# Reading a nanobody interface on an ATP synthase subunit

An arginine sits on a loop beside a run of strands, offering both a positive charge and a long stem to lean against. It belongs to our target, an ATP synthase F1 delta/epsilon subunit N-terminal domain-containing protein from Actinomycetaceae. Every structure and binding effect described here is predicted by computation, not measured.

The target: MLDVNVVSRTESIWSGTASLVAAPSIDGEIGILPGRQPLLAAMARGTVRVKNGDSLVKEVKVLRGLISVDSDMVTILIDELDKN

The starting nanobody: QVQLQESGGGLVQAGGSLRLSCAASGNTSSINIMGWYRQAPGKEREFVAGINRSNTAYADSVKGRFTISRDNAKNTVYLQMNSLKPEDTAVYYCAAYDRSGAKMYWGQGTQVTVSS

Backbone model:
Amino acid sequence: MLDVNVVSRTESIWSGTASLVAAPSIDGEIGILPGRQPLLAAMARGTVRVKNGDSLVKEVKVLRGLISVDSDMVTILIDELDKN
Amino acid sequence: QVQLQESGGGLVQAGGSLRLSCAASGNTSSINIMGWYRQAPGKEREFVAGINRSNTAYADSVKGRFTISRDNAKNTVYLQMNSLKPEDTAVYYCAAYDRSGAKMYWGQGTQVTVSS
Repeated sequence: MLDVNVVSRTESIWSGTASLVAAPSIDGEIGILPGRQPLLAAMARGTVRVKNGDSLVKEVKVLRGLISVDSDMVTILIDELDKN
Repeated sequence: QVQLQESGGGLVQAGGSLRLSCAASGNTSSINIMGWYRQAPGKEREFVAGINRSNTAYADSVKGRFTISRDNAKNTVYLQMNSLKPEDTAVYYCAAYDRSGAKMYWGQGTQVTVSS
């Protein structure tokens, strides 16, 4: 299981466990599963999806931010939410 | 509580170099991401560079010119800024994410001014 934090510059938006995080990187869509090698990547405009099995447990539209993965700890640092 | 102290800003001519430093103090054991952001007059604060345990990331506008590095023993990150351009002029802010508190911390900022 992944340990996931979704945070903005000023506050925590969501935290929980997940089996998959899908996120839009500047180099294309990234799917994060347990056991993923360490990663730090800039996000592009798109949608972060946090899933547990077949269930979508969190969805956040982002304009810019970072994805960090280390030892199944996933941090989504949001610089700007996509409000449209 | 985490305190961040930036240093190394200043005035430099275009094409020049500066090295920024950011020392973290306080309860730093859960800091797993550090980085640099900048804010130019009339613009929003934007990401510049970040570092976690083993990886780095950069904004496209600074790739190849700026290098982030970390001294874990000192809880300090550095931003080496080479080939500076007038559009790099901004207040540069150090940021740190504390995972246990689920909170971003910010420094006070250091001014970088690049003259043409």

Numbering runs sequentially along each chain, without an antibody scheme. The nanobody's framework meets that arginine, Arg9, while its binding loops, the CDRs, cover the target's Leu40, Leu77 and their neighbors. All substitutions are in the nanobody, and each mutant is compared with the reference, the best design so far.

## What does methionine 104 to alanine do?

This CDR3 substitution is computed to be unfavorable. Methionine lies against the target's Arg9 and Leu77, whereas alanine reaches only Arg9. Hydrogen bonds also shift elsewhere, but the lost nonpolar contact is a plausible cause.

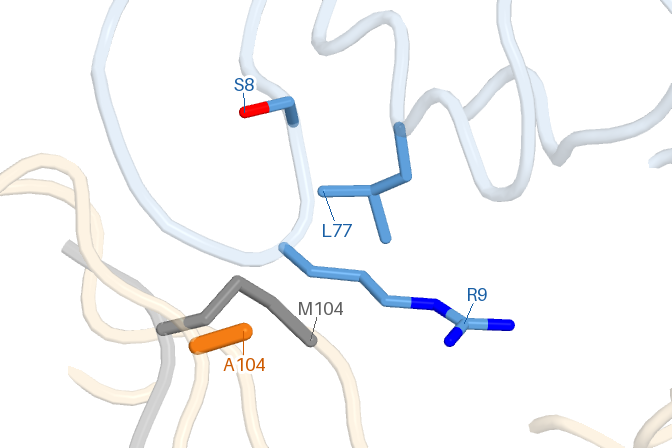
Methionine 104 to alanine near target Arg9 and Leu77, with the old side chain gray, the new one orange and the target's residues blue. These views use one predicted model apiece and draw its polar contacts as dashes; a bond that most other predictions lack is treated as absent in the text.

## What about asparagine 55 to phenylalanine with tyrosine 97 to lysine?

The pair is computed to be strongly unfavorable. In CDR2, position 55 keeps the target's Leu39 but trades Leu40 for Pro38. In CDR3, lysine still touches the target's Val7, Thr75 and Leu77, but loses tyrosine's hydrogen bond to Asn5 and brings charge to a largely nonpolar patch. Either change could be responsible.

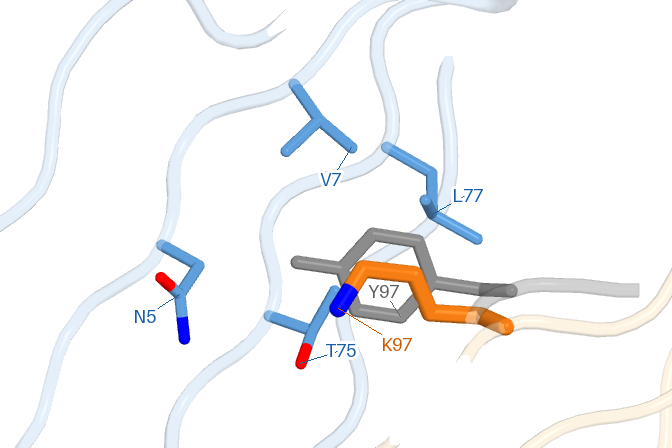
Tyrosine 97 to lysine beside target Asn5, Val7, Thr75 and Leu77.

## How does asparagine 55 to serine fare?

The computed effect is neutral. Serine rests on the target's Leu39 and Leu40 as asparagine does, suggesting that the amide is dispensable.

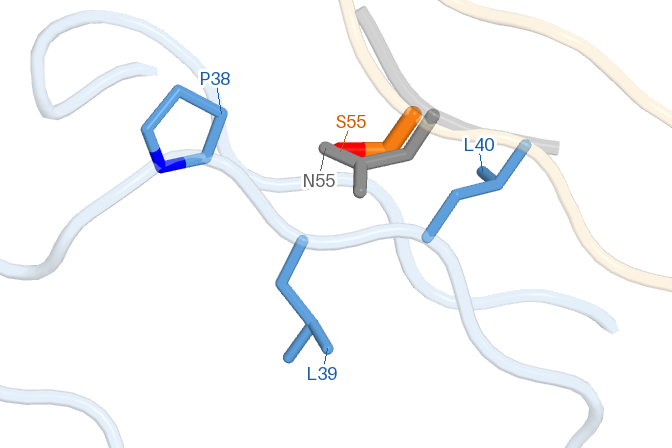
Asparagine 55 to serine beside target Pro38, Leu39 and Leu40.

## And asparagine 55 to aspartate?

This mutant is predicted to be level with the reference. Aspartate keeps both target leucines and adds a hydrogen bond to the Leu40 backbone, which may only repay the cost of partly shielding a charge from water.

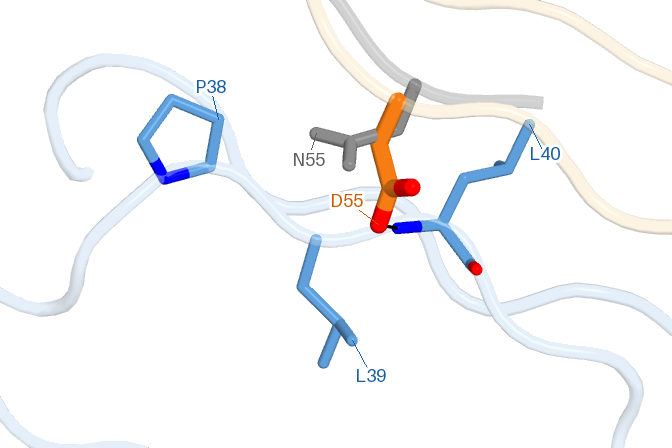
Asparagine 55 to aspartate with target Pro38, Leu39 and Leu40.

## What comes of asparagine 55 to tryptophan?

Tryptophan is computed to be unfavorable. It covers the target's Pro38, Leu39 and Leu40 and hydrogen bonds to the Pro38 backbone. These added contacts do not explain the result, though the rigid ring may fit awkwardly.

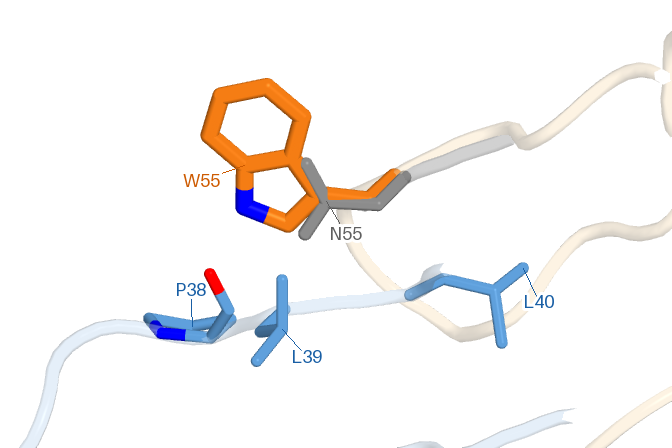
Asparagine 55 to tryptophan next to target Pro38, Leu39 and Leu40.

## How about asparagine 55 to glutamate?

Glutamate is computed to be favorable, and this mutant becomes the reference. It adds the target's Pro38 to the two leucines, with no salt bridge. Tryptophan touches the same residues, so the difference may lie in a slim, flexible chain that can leave its charged tip in water.

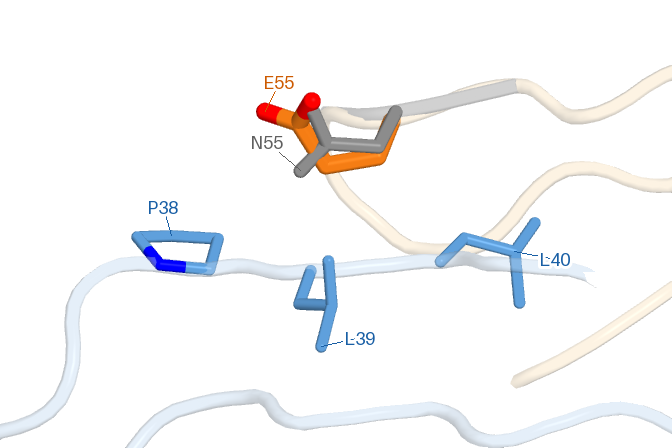
Asparagine 55 to glutamate alongside target Pro38, Leu39 and Leu40.

## What follows from isoleucine 33 to asparagine with glycine 50 to valine?

The computed result is strongly unfavorable. In the reference, Ile33 of CDR1 sits on the target's Ser68, Thr75 and Leu77, while Gly50 of CDR2 grazes Leu40. The mutant cannot be placed reliably on the target, so its contacts are unknown.

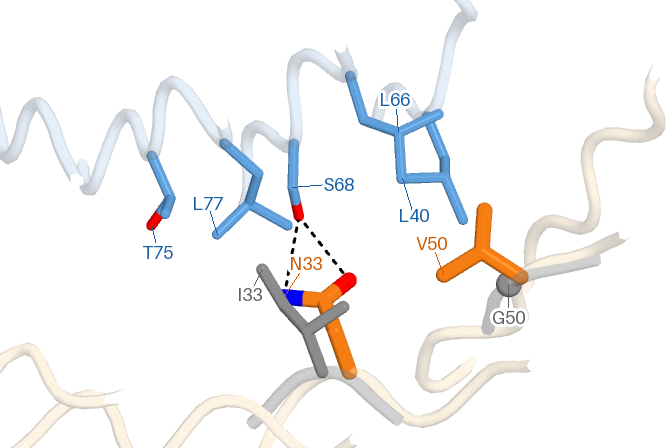
Isoleucine 33 to asparagine and glycine 50 to valine, with target Leu40, Leu66, Ser68 and Leu77.

## What do glutamate 55 to leucine and alanine 57 to valine do?

Together they are computed to be neutral, so Glu55 stays. Leucine keeps the target's Pro38, Leu39 and Leu40, and valine, also in CDR2, adds Ala41 to alanine's Leu40 contact. Charge at 55 seems optional, although valine could be masking a loss.

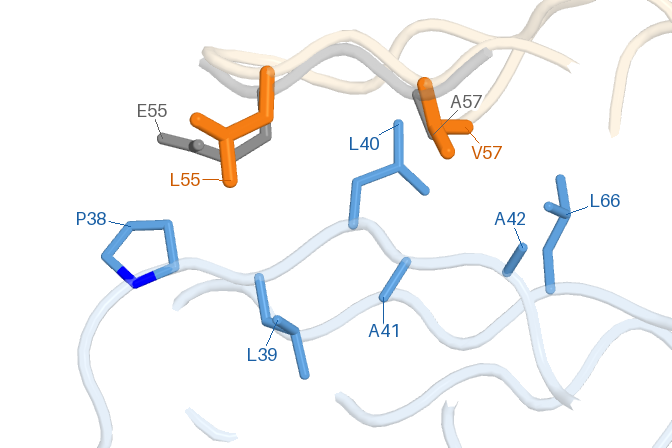
Glutamate 55 to leucine and alanine 57 to valine near target Pro38, Leu39, Leu40 and Ala41.

## What about threonine 56 to valine with alanine 102 to serine?

The prediction hardly moves. Before and after, position 56 in CDR2 only brushes the target's Leu40, and 102 in CDR3 skims Asn5, Val7 and Ser12. These small side chains probably lie too far out to matter.

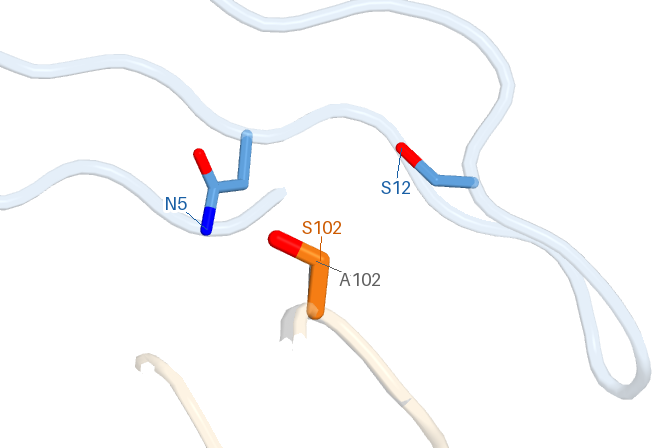
Alanine 102 to serine near target Asn5 and Ser12.

## How does isoleucine 33 to asparagine fare alone?

It is computed to be neutral. Asparagine loses the target's Thr75 but keeps Leu77 and hydrogen bonds to Ser68, apparently an even trade. This points to valine 50, alone or in combination, as the problem in the earlier pair, perhaps because only glycine has room there.

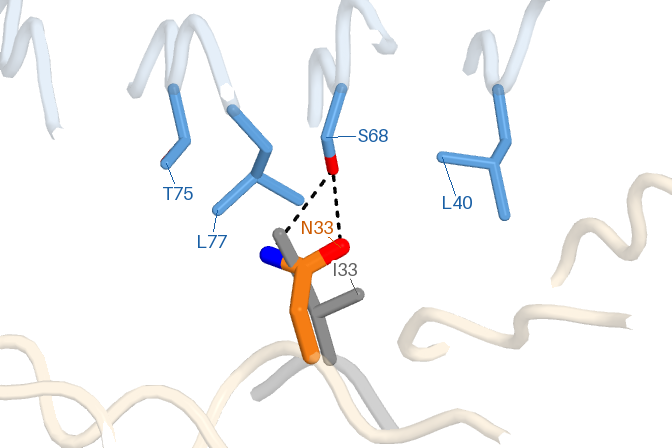
Isoleucine 33 to asparagine beside target Ser68, Thr75 and Leu77.

## And isoleucine 33 to arginine?

Arginine is computed to be strongly unfavorable, and no dependable binding arrangement emerges. The space over the target's Ser68, Thr75 and Leu77 accepts isoleucine or asparagine, but is probably too tight for a long, charged chain.

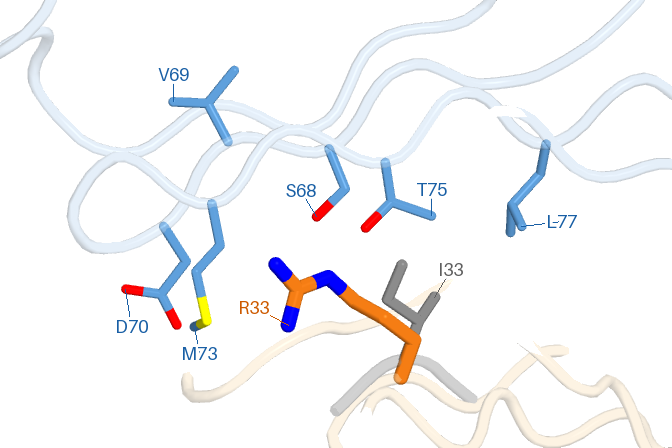
Isoleucine 33 to arginine, laid onto the reference's pose near target Ser68, Thr75 and Leu77.

## What happens with asparagine 52 to glutamate and threonine 56 to aspartate?

This CDR2 pair is computed to be strongly unfavorable. Asn52 hydrogen bonds to the target's Ser68 and Leu39 backbone. Glutamate keeps only the Ser68 bond and, while touching Leu40, brings negative charge near the target's Asp70. Glu55 also loses both leucines. Aspartate 56 stays peripheral, making position 52 the likelier cause, though it is not tested alone.

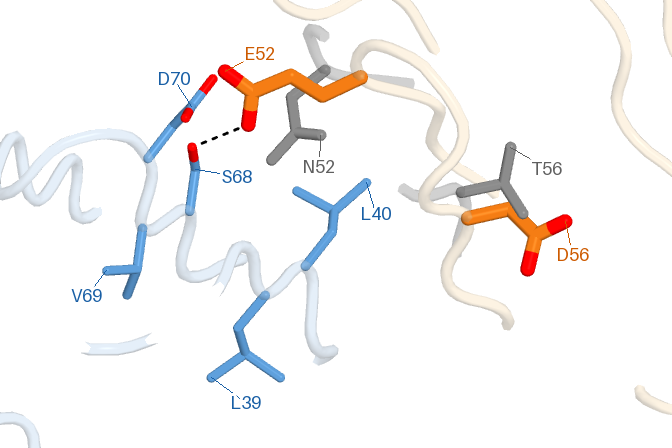
Asparagine 52 to glutamate and threonine 56 to aspartate near target Leu39, Leu40, Ser68 and Asp70.

## What of asparagine 52 to serine with glutamate 55 to glycine?

These substitutions are computed to be strongly unfavorable. Both shortened residues merely graze the target's Leu40. Asn52's hydrogen bonds and Glu55's hold on Pro38 and Leu39 vanish together, so their shares of the loss cannot be separated.

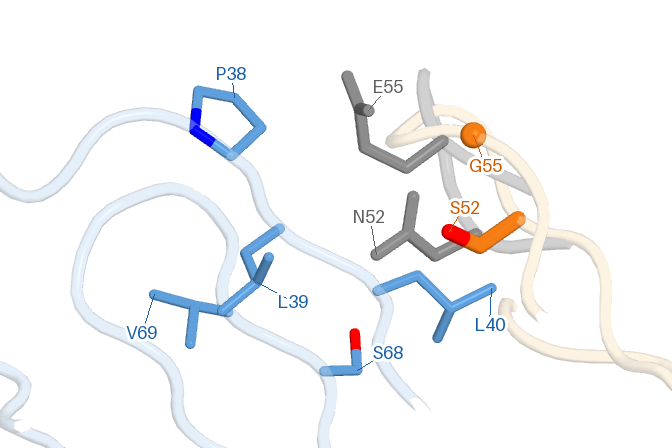
Asparagine 52 to serine and glutamate 55 to glycine with target Pro38, Leu39, Leu40 and Ser68.

## What does isoleucine 51 to valine do?

No real change is computed. Either residue at this CDR2 position scarcely meets the target's Leu40, so removing a carbon leaves the interface much as it was.

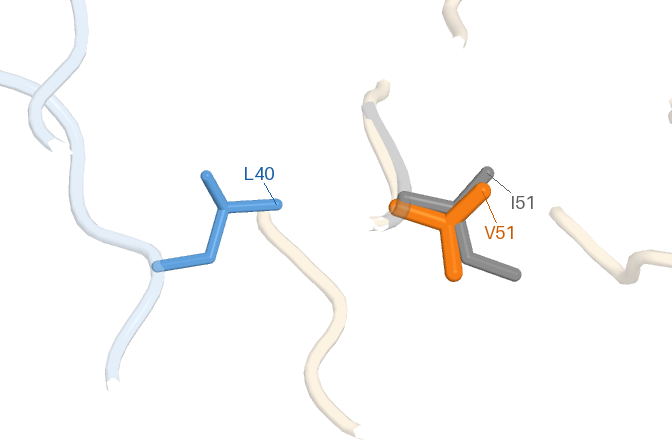
Isoleucine 51 to valine near target Leu40.

## How about threonine 56 to arginine?

Arginine is computed to be neutral. Like threonine, it makes only glancing contact with the target's Leu40, and its charge presumably stays in solvent.

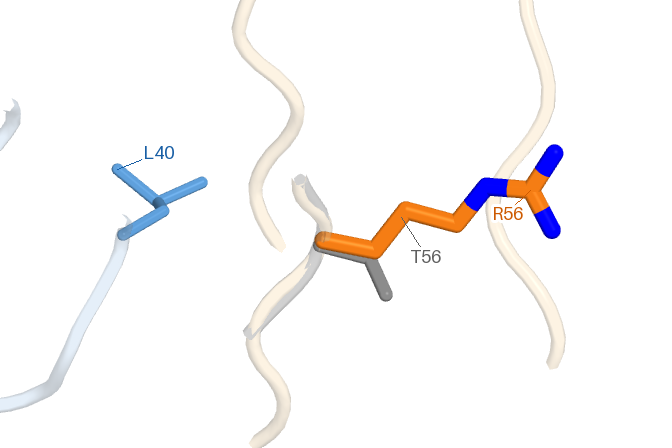
Threonine 56 to arginine near target Leu40.

## What comes of arginine 53 to tryptophan with tyrosine 97 to valine?

The combination is computed to be unfavorable. In CDR2, tryptophan still touches the target's Asp70 but cannot replace arginine's salt bridge. Valine keeps Leu77 while giving up Val7, Thr75 and the hydrogen bond to Asn5. Either loss could matter, and new backbone hydrogen bonds from CDR3 apparently do not compensate.

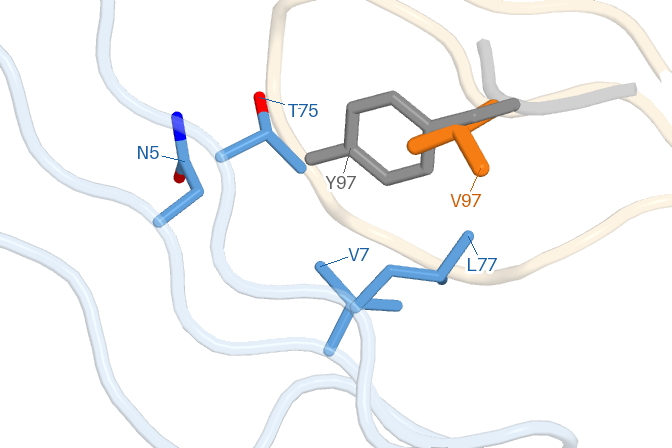
Tyrosine 97 to valine with target Asn5, Val7, Thr75 and Leu77.

## What about arginine 99 to glutamine with alanine 102 to arginine?

This CDR3 pair is computed to be favorable and joins Glu55 in the reference. Glutamine keeps the target's Met73 but gives up arginine's bonds to Asp3 and Thr75. Arg102 reaches much farther than alanine, hydrogen bonding to the target's Asn5 and Ser15, while Tyr97 loses its own bond to Asn5. That reach may explain the gain, but neither substitution is tested alone.

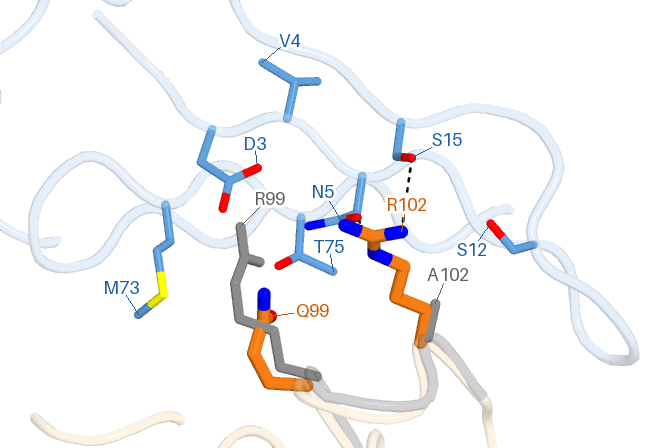
Arginine 99 to glutamine and alanine 102 to arginine near target Asp3, Asn5, Ser15 and Met73.

## How does tyrosine 97 to lysine fare alone?

Lysine is computed to be unfavorable. It keeps the target's Val7 and Thr75 but loses Leu77. Tyrosine has no bond to Asn5 in this reference, so its value probably lies in the ring's broad, uncharged surface.

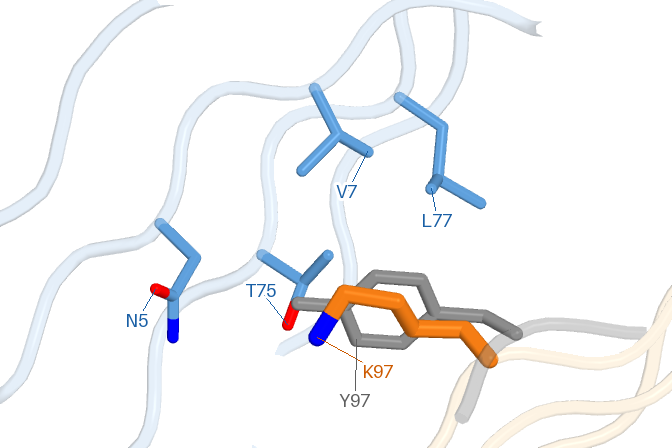
Tyrosine 97 to lysine among target Asn5, Val7, Thr75 and Leu77.

## What this target wants

The best design carries asparagine 55 to glutamate, arginine 99 to glutamine and alanine 102 to arginine. It is predicted to bind better than the start, with a confidently modelled interface.

Its sequence: QVQLQESGGGLVQAGGSLRLSCAASGNTSSINIMGWYRQAPGKEREFVAGINRSETAYADSVKGRFTISRDNAKNTVYLQMNSLKPEDTAVYYCAAYDQSGRKMYWGQGTQVTVSS

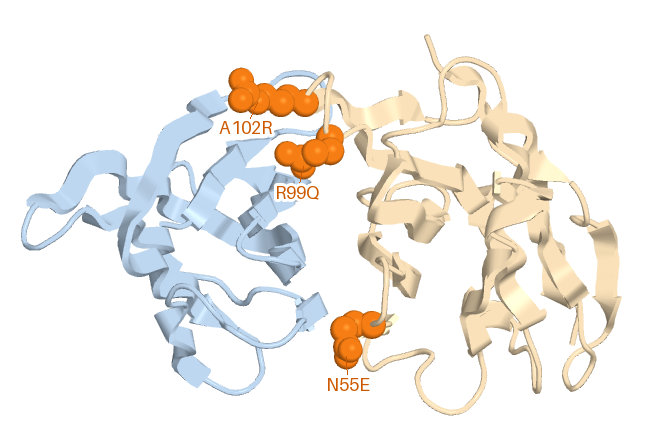
The final complex, target pale blue and nanobody pale orange, with side chains that differ from the start as orange spheres.

The predictions favor covering the target's Leu77 with the nanobody's Tyr97, Met104 and a compact residue at 33. In CDR2, they favor a flexible chain of moderate length at 55, along the target's Pro38 to Leu40, and Gln99 with Arg102 works well in CDR3. Paired substitutions suggest keeping Gly50 small, Asn52 for its hydrogen bonds and Arg53 opposite the target's Asp70. The framework contacts, Arg45 and Trp106 on the target's Arg9 and Phe47 on Leu66, remain untested, while positions 51 and 56 show some tolerance.

The predictions argue against arginine at 33, tryptophan at 55, lysine at 97, alanine at 104 and, less certainly, an acidic residue at 52.